# Designing a minibinder for a peroxiredoxin

The target is a thioredoxin-dependent peroxiredoxin from Burkholderiales.

Target sequence: MSLQDKLDAFRADFKAGKPPFNAPPEIHPVMERATAELIASGQAARAIKAGDRAPHFNLKDQDGNDVSSAALLVKGPLVVTFYRGVWCPYCNIELQAINEVLPQIQTYGANVVAISPQTPVNSRKSVRTNELGFPVLSDVNGQTGADFGLRFALPHYLVELYKNLKNDLPTFNNDPSWTLPMPARYVIGQDGIVLYSEVNPDYTRRPDPSHIFPVLEKATANA

Starting binder: QSESDYMREMMEDEARRFARAYGYDDEELAELMQMVDEDFDEDGEGNYFYFPFRLWLIWYRRNQ

Modelled complex:
């Protein structure tokens, strides 16, 4: 079953109001409006893409250790996945799918990191919840997401909905901004050039992790 | 009664509601309650999306 099949299965149950969410039907148009406005903004087309030089980062992992993109790139290609937070079901499903293919990614000499605006405590929760075998980095204040062109502000009406749902992003992120990264996946070559990019302004849709294998194979063939 | 106690009670209530909805027995409910305890070991916070997603994932895996 593909990643998108699992995402679609969750979305169908959620929109149908099934347990355990019992989603009130009025929330769906609000969330869908926010996604449509983000798509229409054109911001995803201006994000870092294949061919660009990747911004550098040095962020704390889930255990408070510093993780440097430059240091990882010395070792091999770097797979970077930006996600919204442990509270996001779609993000968790994607992280699990990436984790399932982690051994295959590693056969190419590549490392994987996930990045979110969450505090290290919440990044550790992402690791535990999804049983991840790769570091989860905390982009506090969202600067790395912004450097990649991924950070957007939630519209007023979505902020109000999130507060009612006790999805308090300022607490998760220790950041009052009500901003998130668009979900994204990158492969960065050892020379710092992006070899593969996917930016997903529709957070319910994510390309399958297997899409990175041809890029990783080519990168190791040229090393 | 602290905010953490309130959130734990909400998660416990959600687990019971889920168990009733899908016909879980007492042993299965005890497993769901263990998940509540585990989620509070590090953070002590509730969220509309997070704990229900963990419940949904258990259900989804059982019905595949």
């Amino acid at each position: 079953m593909s990643l998108q099949d699992k995402l679609d299965a969750f979305r169908a149950d959620f929109k149908a109001g099934k347990p355990p969410f019992n989603a009130p039907p009025e929330i769906h148009p609000v969330m869908e409006r926010a996604t449509a406005e983000l798509i229409a903004s054109g911001q995803a087309a201006r994000a870092i893409k294949a061919g660009d030089r990747a911004p550098h980062f040095n962020l704390k992992d889930q255990d408070g250790n510093d993780v440097s993109s430059a240091a990882l790139l010395v070792k091999g290609p770097l797979v970077v996945t930006f996600y919204r937070g442990v509270w996001c079901p779609y993000c968790n499903i994607e992280l699990q799918a990436i984790n399932e293919v982690l051994p295959q990614i590693q056969t190419y000499g590549a490392n994987v990191v996930a990045i979110s605006p969450q505090t290290p405590v919440n990044s550790r929760k992402s690791v535990r919840t999804n049983e991840l075998g790769f570091p989860v980095l905390s982009d506090v204040n969202g600067q790395t997401g912004a450097d990649f062109g991924l950070r957007f502000a939630l519209p007023h009406y979505l902020v109000e909905l999130y507060k009612n749902l006790k999805n308090d992003l300022p607490t998760f992120n220790n950041d009052p901004s009500w901003t998130l990264p668009m979900p994204a996946r990158y492969v960065i070559g050892q020379d710092g050039i992006v070899l593969y990019s996917e930016v997903n302004p529709d957070y319910t849709r994510r390309p399958d992790p297997s899409h990175i294998f041809p890029v990783l194979e080519k990168a190791t063939a040229n090393a | 009664q602290s905010e953490s106690d309130y959130m734990r009670e909400m998660m416990e209530d959600e687990a019971r509601r889920f168990a009733r909805a899908y016909g879980y027995d007492d042993e299965e409910l005890a497993e769901l309650m263990q998940m509540v305890d585990e989620d509070f070991d590090e953070d002590g916070e509730g969220n509309y999306f997070y704990f229900p997603f963990r419940l949904w994932l258990i259900w989804y895996r059982r019905n595949q």

Every structure here, and every verdict on how a substitution affects binding, is computed rather than measured.

## The binder's third helix and its neighbours

Round 1. What does E38Q+W56Q do to the starting binder? E38 grazes target R128, while W56 rests against target F10 and P20 and hydrogen-bonds to D13.

Result: Predicted affinity falls steeply, and the start remains the working design. No reliable pose emerges. Losing the large tryptophan ring is the likelier cause, though neither substitution is tested alone.

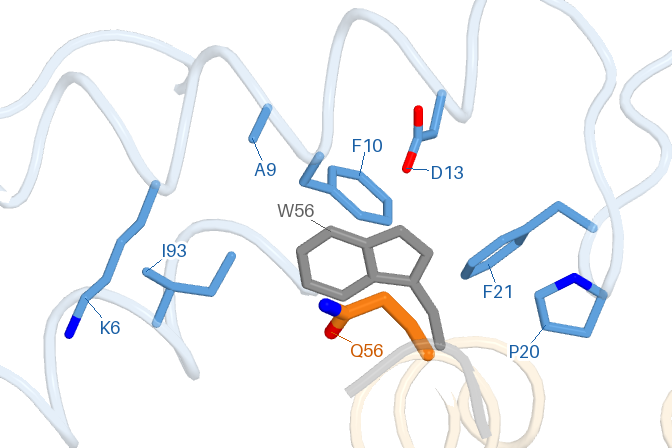
W56Q overlaid on the earlier pose, with the old side chain gray, the new one orange and target residues, including F10, D13 and P20, blue. The close-ups each come from a single predicted structure, whose polar contacts are dashed; the text goes by what most predictions agree on, which may be fewer bonds.

Round 2. Binder Y22 hydrogen-bonds to the backbone of target P19, and E42 forms a salt bridge with target R128. What follows from Y22E+E42D?

Result: Computed binding holds about level, and the pair is not kept. E22 has no stable contact, D42 preserves the bridge, and binder D39 gains a backbone hydrogen bond to target K125. Either acid seems able to reach the arginine.

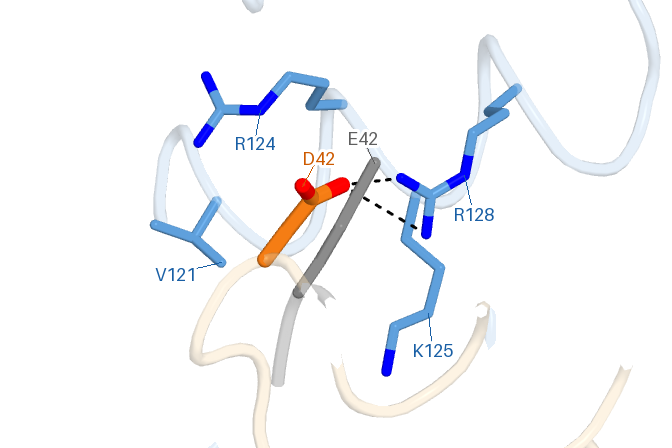
E42D near target R124, K125 and R128.

Round 3. How about Y50S+W56E? Y50 touches target V86, K125 and T129, hydrogen-bonding to the last, and W56 meets target F10, D13 and P20.

Result: Computed binding goes far down, and no pose is trustworthy. Two aromatic surfaces disappear, and target D13 may also repel the new glutamate.

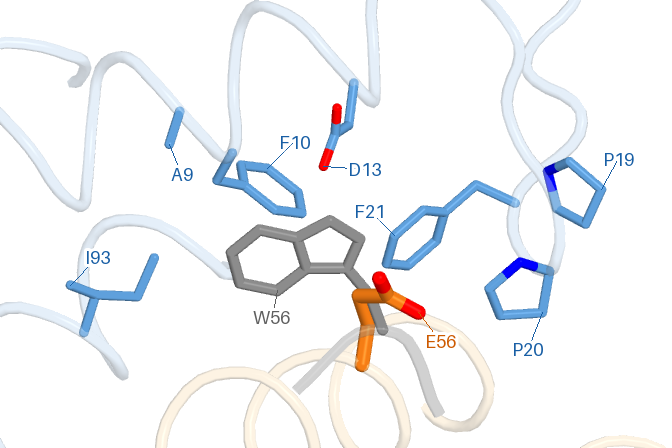
W56E beside target F10, D13 and P20.

Round 4. Binder F18 and L55 both lean on target P20, while F53 sits among target F10, P89, N92 and I93. Where does F18Y+F53H+L55F lead?

Result: Predicted affinity drops sharply, leaving the binder's placement uncertain. Histidine may be too polar for that largely nonpolar patch, but any of the three substitutions could contribute.

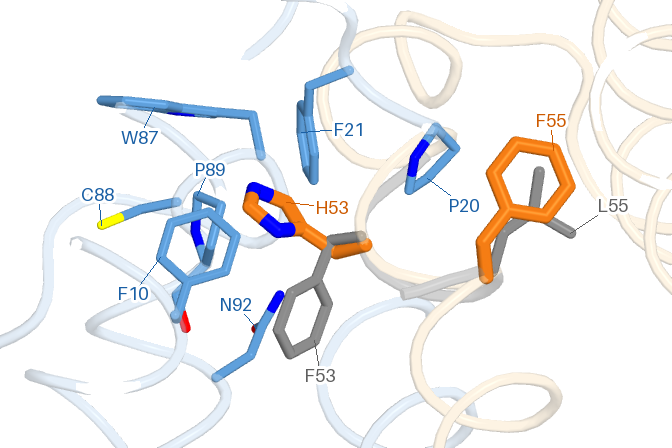
F53H+L55F overlaid on the earlier pose, with target F10, P20, P89 and N92.

Round 5. What happens with F49T+P52L? Early in the third helix, F49 contacts target F14, L165 and N167, and P52 contacts target P20 and F21.

Result: Predicted affinity rises, and this becomes the working design. L52 keeps both partners, T49 keeps only N167, and binder M7 and N47 lose contacts around target K166. Leucine may cover the two target rings better and steady the helix, although its effect is not isolated.

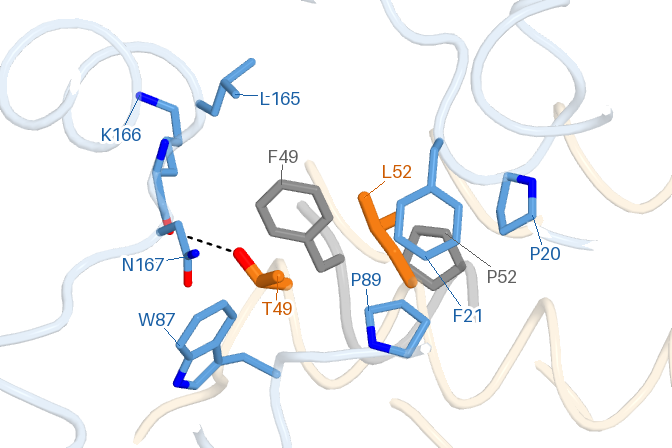
F49T+P52L with target P20, F21, L165 and N167.

## The binder's loop and the target's basic helix

Round 6. In the loop, D43 lies against target K125 in a salt bridge, and G44 has no regular partner. What does D43E+G44A change?

Result: Computed binding goes up, so both substitutions carry forward. E43 pairs with target R124 and A44 touches target K125. Binder D41 gains a bridge to target R128, and binder D39 and E45 gain backbone hydrogen bonds, while a few packing contacts lapse. A longer acid and a stiffer loop plausibly suit this positive surface.

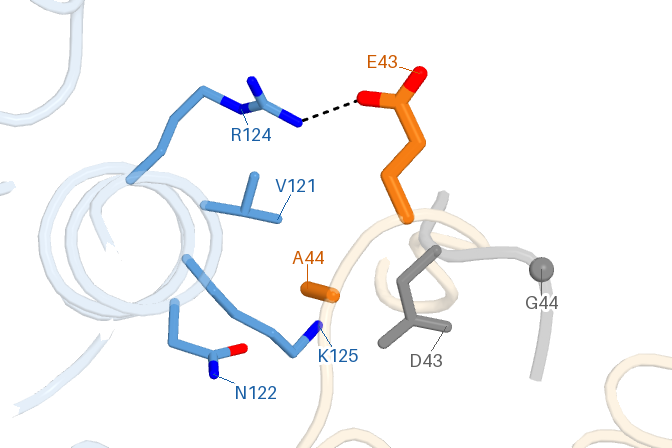
D43E+G44A facing target V121, N122, R124 and K125.

Round 7. Binder D41 now bridges target R124 and R128. Y50 touches target V86 and N92 and hydrogen-bonds to T129 and N130. How does D41F+Y50M fare?

Result: There is a large fall in predicted affinity. The pose moves, F41 finds no partner, M50 retains V86 and T129, and neighbouring loop contacts vanish. Removing the acid probably unmoors the loop.

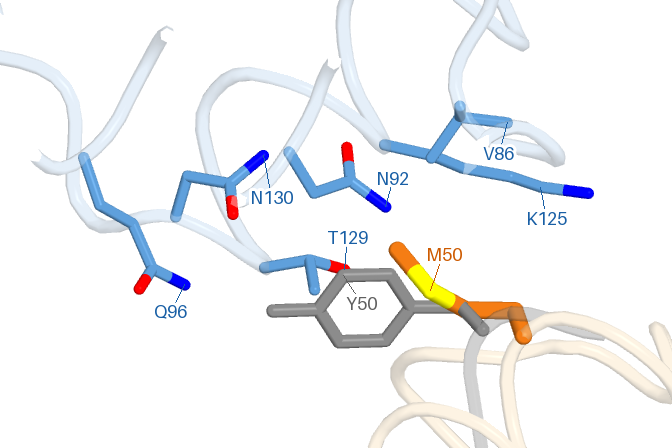
Y50M near target V86, N92, T129 and N130.

Round 8. And D39E+Y50L+W59E? D39 makes backbone hydrogen bonds with target K125 and R128, Y50 has the contacts just described, and W59 rests on target D13.

Result: Computed binding goes up, and all three enter the working design. E39 and E59 make no lasting contact, while L50 sits against target V86 and T129. Binder E14 gains a hydrogen bond to target N22, and E45 trades its contacts for a backbone hydrogen bond to target K125. The tyrosine's hydrogen bonds appear dispensable, but the source of the gain is unclear.

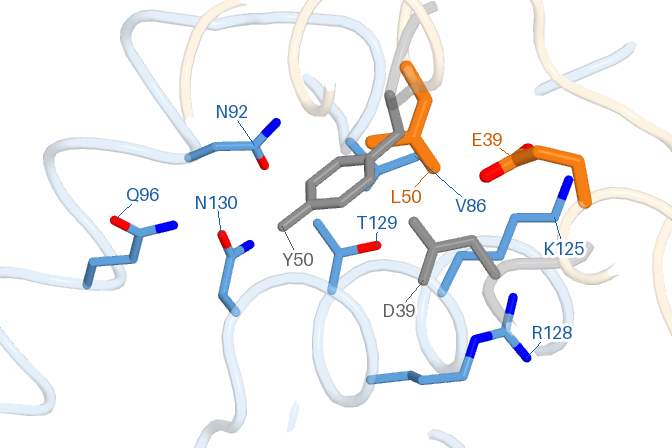
Y50L+D39E with target V86, K125, R128 and T129.

## The target's proline loop and nearby helices

Round 9. Binder F18 covers target P19 and P20, and L52 covers target P20 and F21. What comes of F18Y+L52M?

Result: Predicted affinity falls a long way. Both positions keep their partners, so local contacts do not explain it. Elsewhere, binder E14, A44 and W56 lose target N22, K125 and I93, respectively.

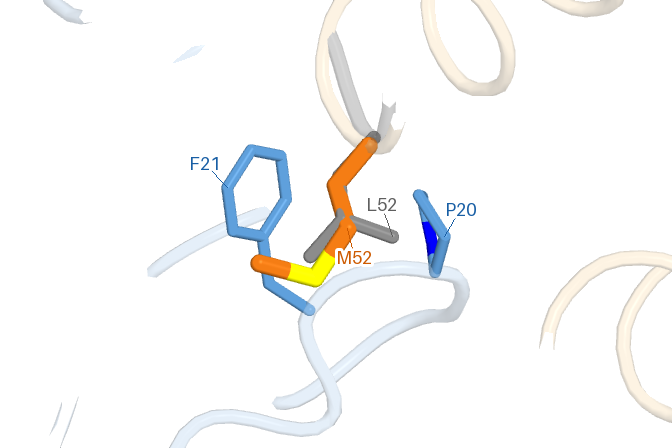
L52M against target P20 and F21.

Round 10. What should we expect from E45P+L57E? E45 has its backbone hydrogen bond to target K125, and L57 only brushes target Q96.

Result: Computed binding is essentially unchanged, and the working design stands. P45 preserves the bond, and E57 bridges to target K6 and hydrogen-bonds to Q96. The cost of dehydrating these groups, along with some lost packing, may cancel their benefit.

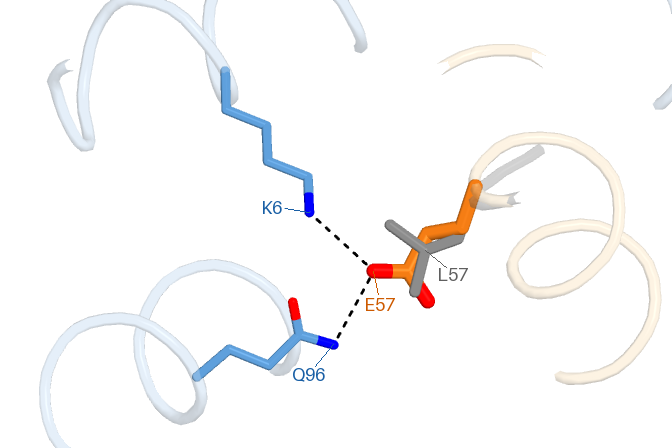
L57E with target K6 and Q96.

Round 11. Binder A21 touches target P19, and Y60 lies along target K6 and A9. How does the interface respond to A21K+Y60P?

Result: Computed binding goes down heavily. K21 scarcely reaches P19, P60 has no stable contact, and binder F18 leaves both target prolines. Proline likely disrupts the third helix, and lysine may fit poorly where alanine sat.

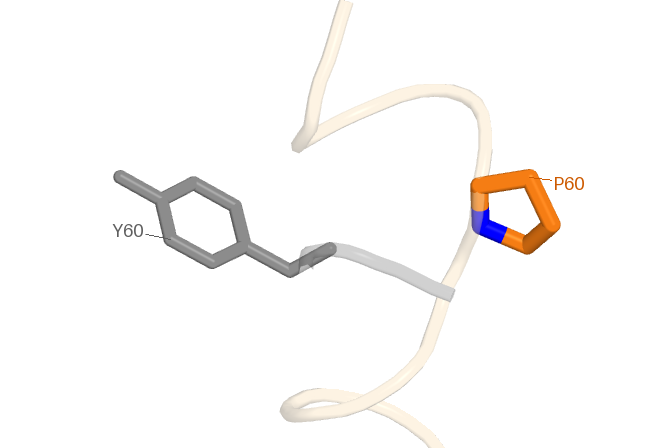
Y60P, with the old binder overlaid on the new pose and no target residue near enough to draw.

Round 12. What about Y22I+A44L+F53M? Y22 touches and hydrogen-bonds to target P19, A44 meets target K125, and F53 nestles against target P89, N92 and I93.

Result: Predicted affinity plunges. The binder shifts, I22 disengages, L44 merely skims the target, and M53 contacts target W87, P89 and N92. Binder W56 loses its hydrogen bond to target D13, suggesting that the replaced residues help position the whole interface.

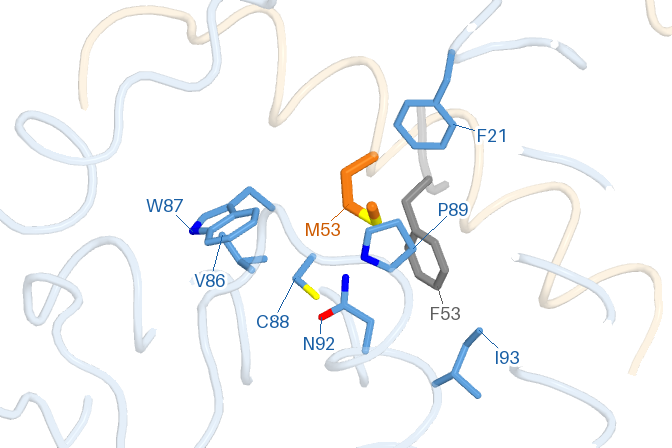
F53M among target W87, P89, N92 and I93.

Round 13. Binder F18 spans target P19 and P20, whereas Q34, in the second helix, has no consistent contact. What does F18V+Q34R do?

Result: Predicted affinity hardly moves, and neither substitution is adopted. V18 holds only P20, R34 stays unengaged, and binder A21 loses target P19. A ring at 18 is apparently not essential.

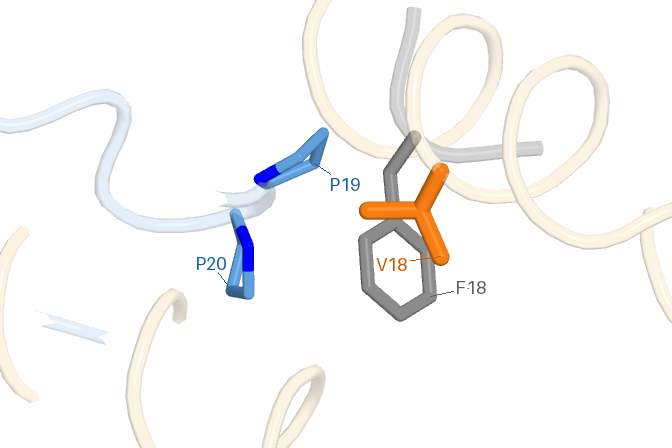
F18V beside target P19 and P20.

Round 14. Where does L52K+Y60W take us? L52 rests on target P20 and F21, and Y60 on target K6 and A9.

Result: Computed binding drops steeply. Neither new side chain keeps a dependable contact. Lysine's charge probably suits the nonpolar rings poorly, though the bulkier tryptophan may share responsibility.

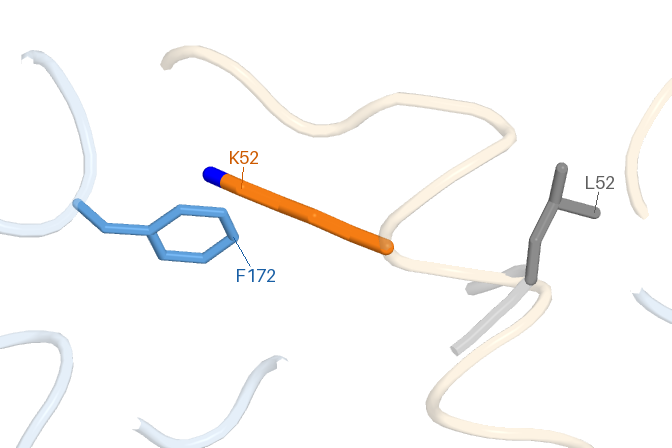
L52K near target F172, with the old binder overlaid on the new pose.

Round 15. Binder F18 and L55 share target P20, with F18 also reaching P19. What follows from F18I+L55M?

Result: Predicted affinity falls sharply. M55 stays on P20, but I18 disengages, and binder A21 and A44 lose their contacts. Since valine is tolerated at 18, the cause may be isoleucine's particular shape or methionine's flexibility.

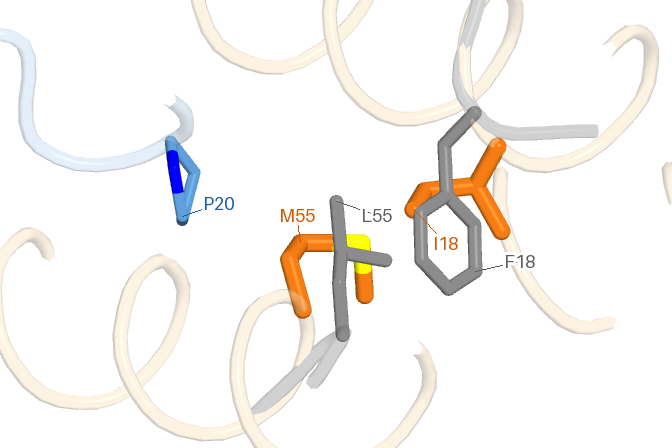
F18I+L55M at target P20, with the old binder overlaid on the new pose.

## The target patches at V86 and F10

Round 16. How does L50F+W56I compare? L50 touches target V86 and T129, while W56 spans target A9, F10, D13, P20 and I93, hydrogen-bonding to D13.

Result: Computed binding goes far down. F50 adds target K125, but I56 reaches only F10 and P20, and binder Y60 loses its partners. Isoleucine likely cannot replace tryptophan's breadth and hydrogen bond donor.

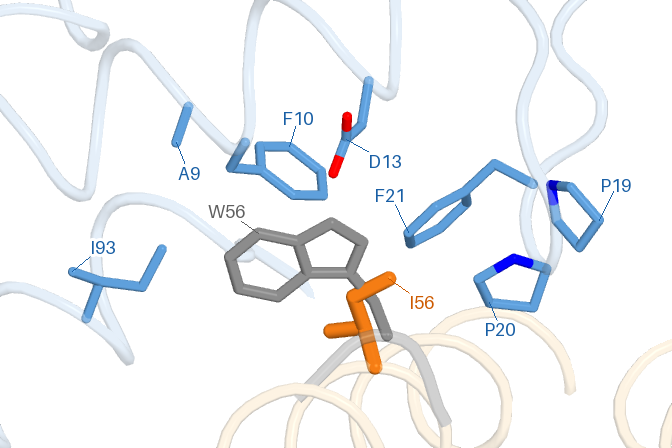
W56I with target A9, F10, D13, P20 and I93.

Round 17. Binder N47 leans on target F172, and L50 on target V86 and T129. What does N47D+L50I bring?

Result: Predicted affinity stays about even, leaving the working design in place. D47 forms a salt bridge with target K125, which I50 also touches alongside V86 and T129. Binder A44 loses that lysine, so the contacts may simply trade off.

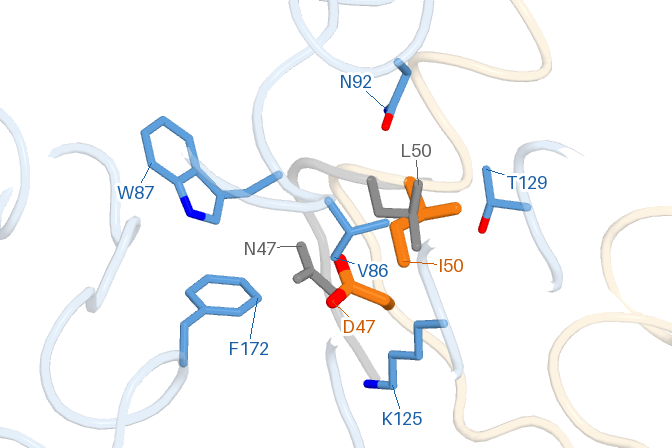
N47D+L50I near target V86, K125, T129 and F172.

## The whole interface

The best design comes from round 8. It carries D39E+D43E+G44A+F49T+Y50L+P52L+W59E, with a confidently modelled interface and predicted binding far above that of the start.

Final sequence: QSESDYMREMMEDEARRFARAYGYDDEELAELMQMVDEEFDEEAEGNYTLFLFRLWLIEYRRNQ

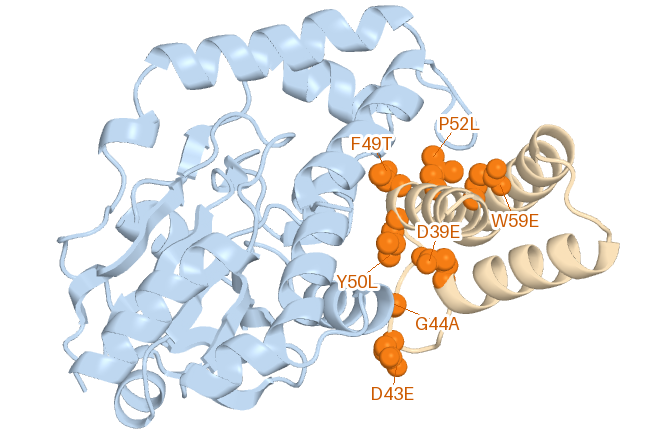
The final complex, with the target pale blue, the binder pale orange and side chains that differ from the start as orange spheres.

What does this target want? The predictions favor a largely nonpolar face on the binder's third helix. W56 provides a broad ring over target F10 and a hydrogen bond to D13, F53 meets target P89 and I93, and Y60 covers target K6 and A9. Leucines at 52 and 55 suit the target's proline loop, which binder F18, A21 and Y22 approach from the first helix. Leucine or isoleucine at 50 fits target V86 and T129.

In the binder's loop, the predictions favor a small alanine at 44 and acids at 41 and 43, both paired with target R128 in the final model.

They disfavor variants that replace W56 or F53, remove the charge at 41, put lysine or methionine at 52, or put proline or tryptophan at 60, although each of these warnings comes from combined substitutions.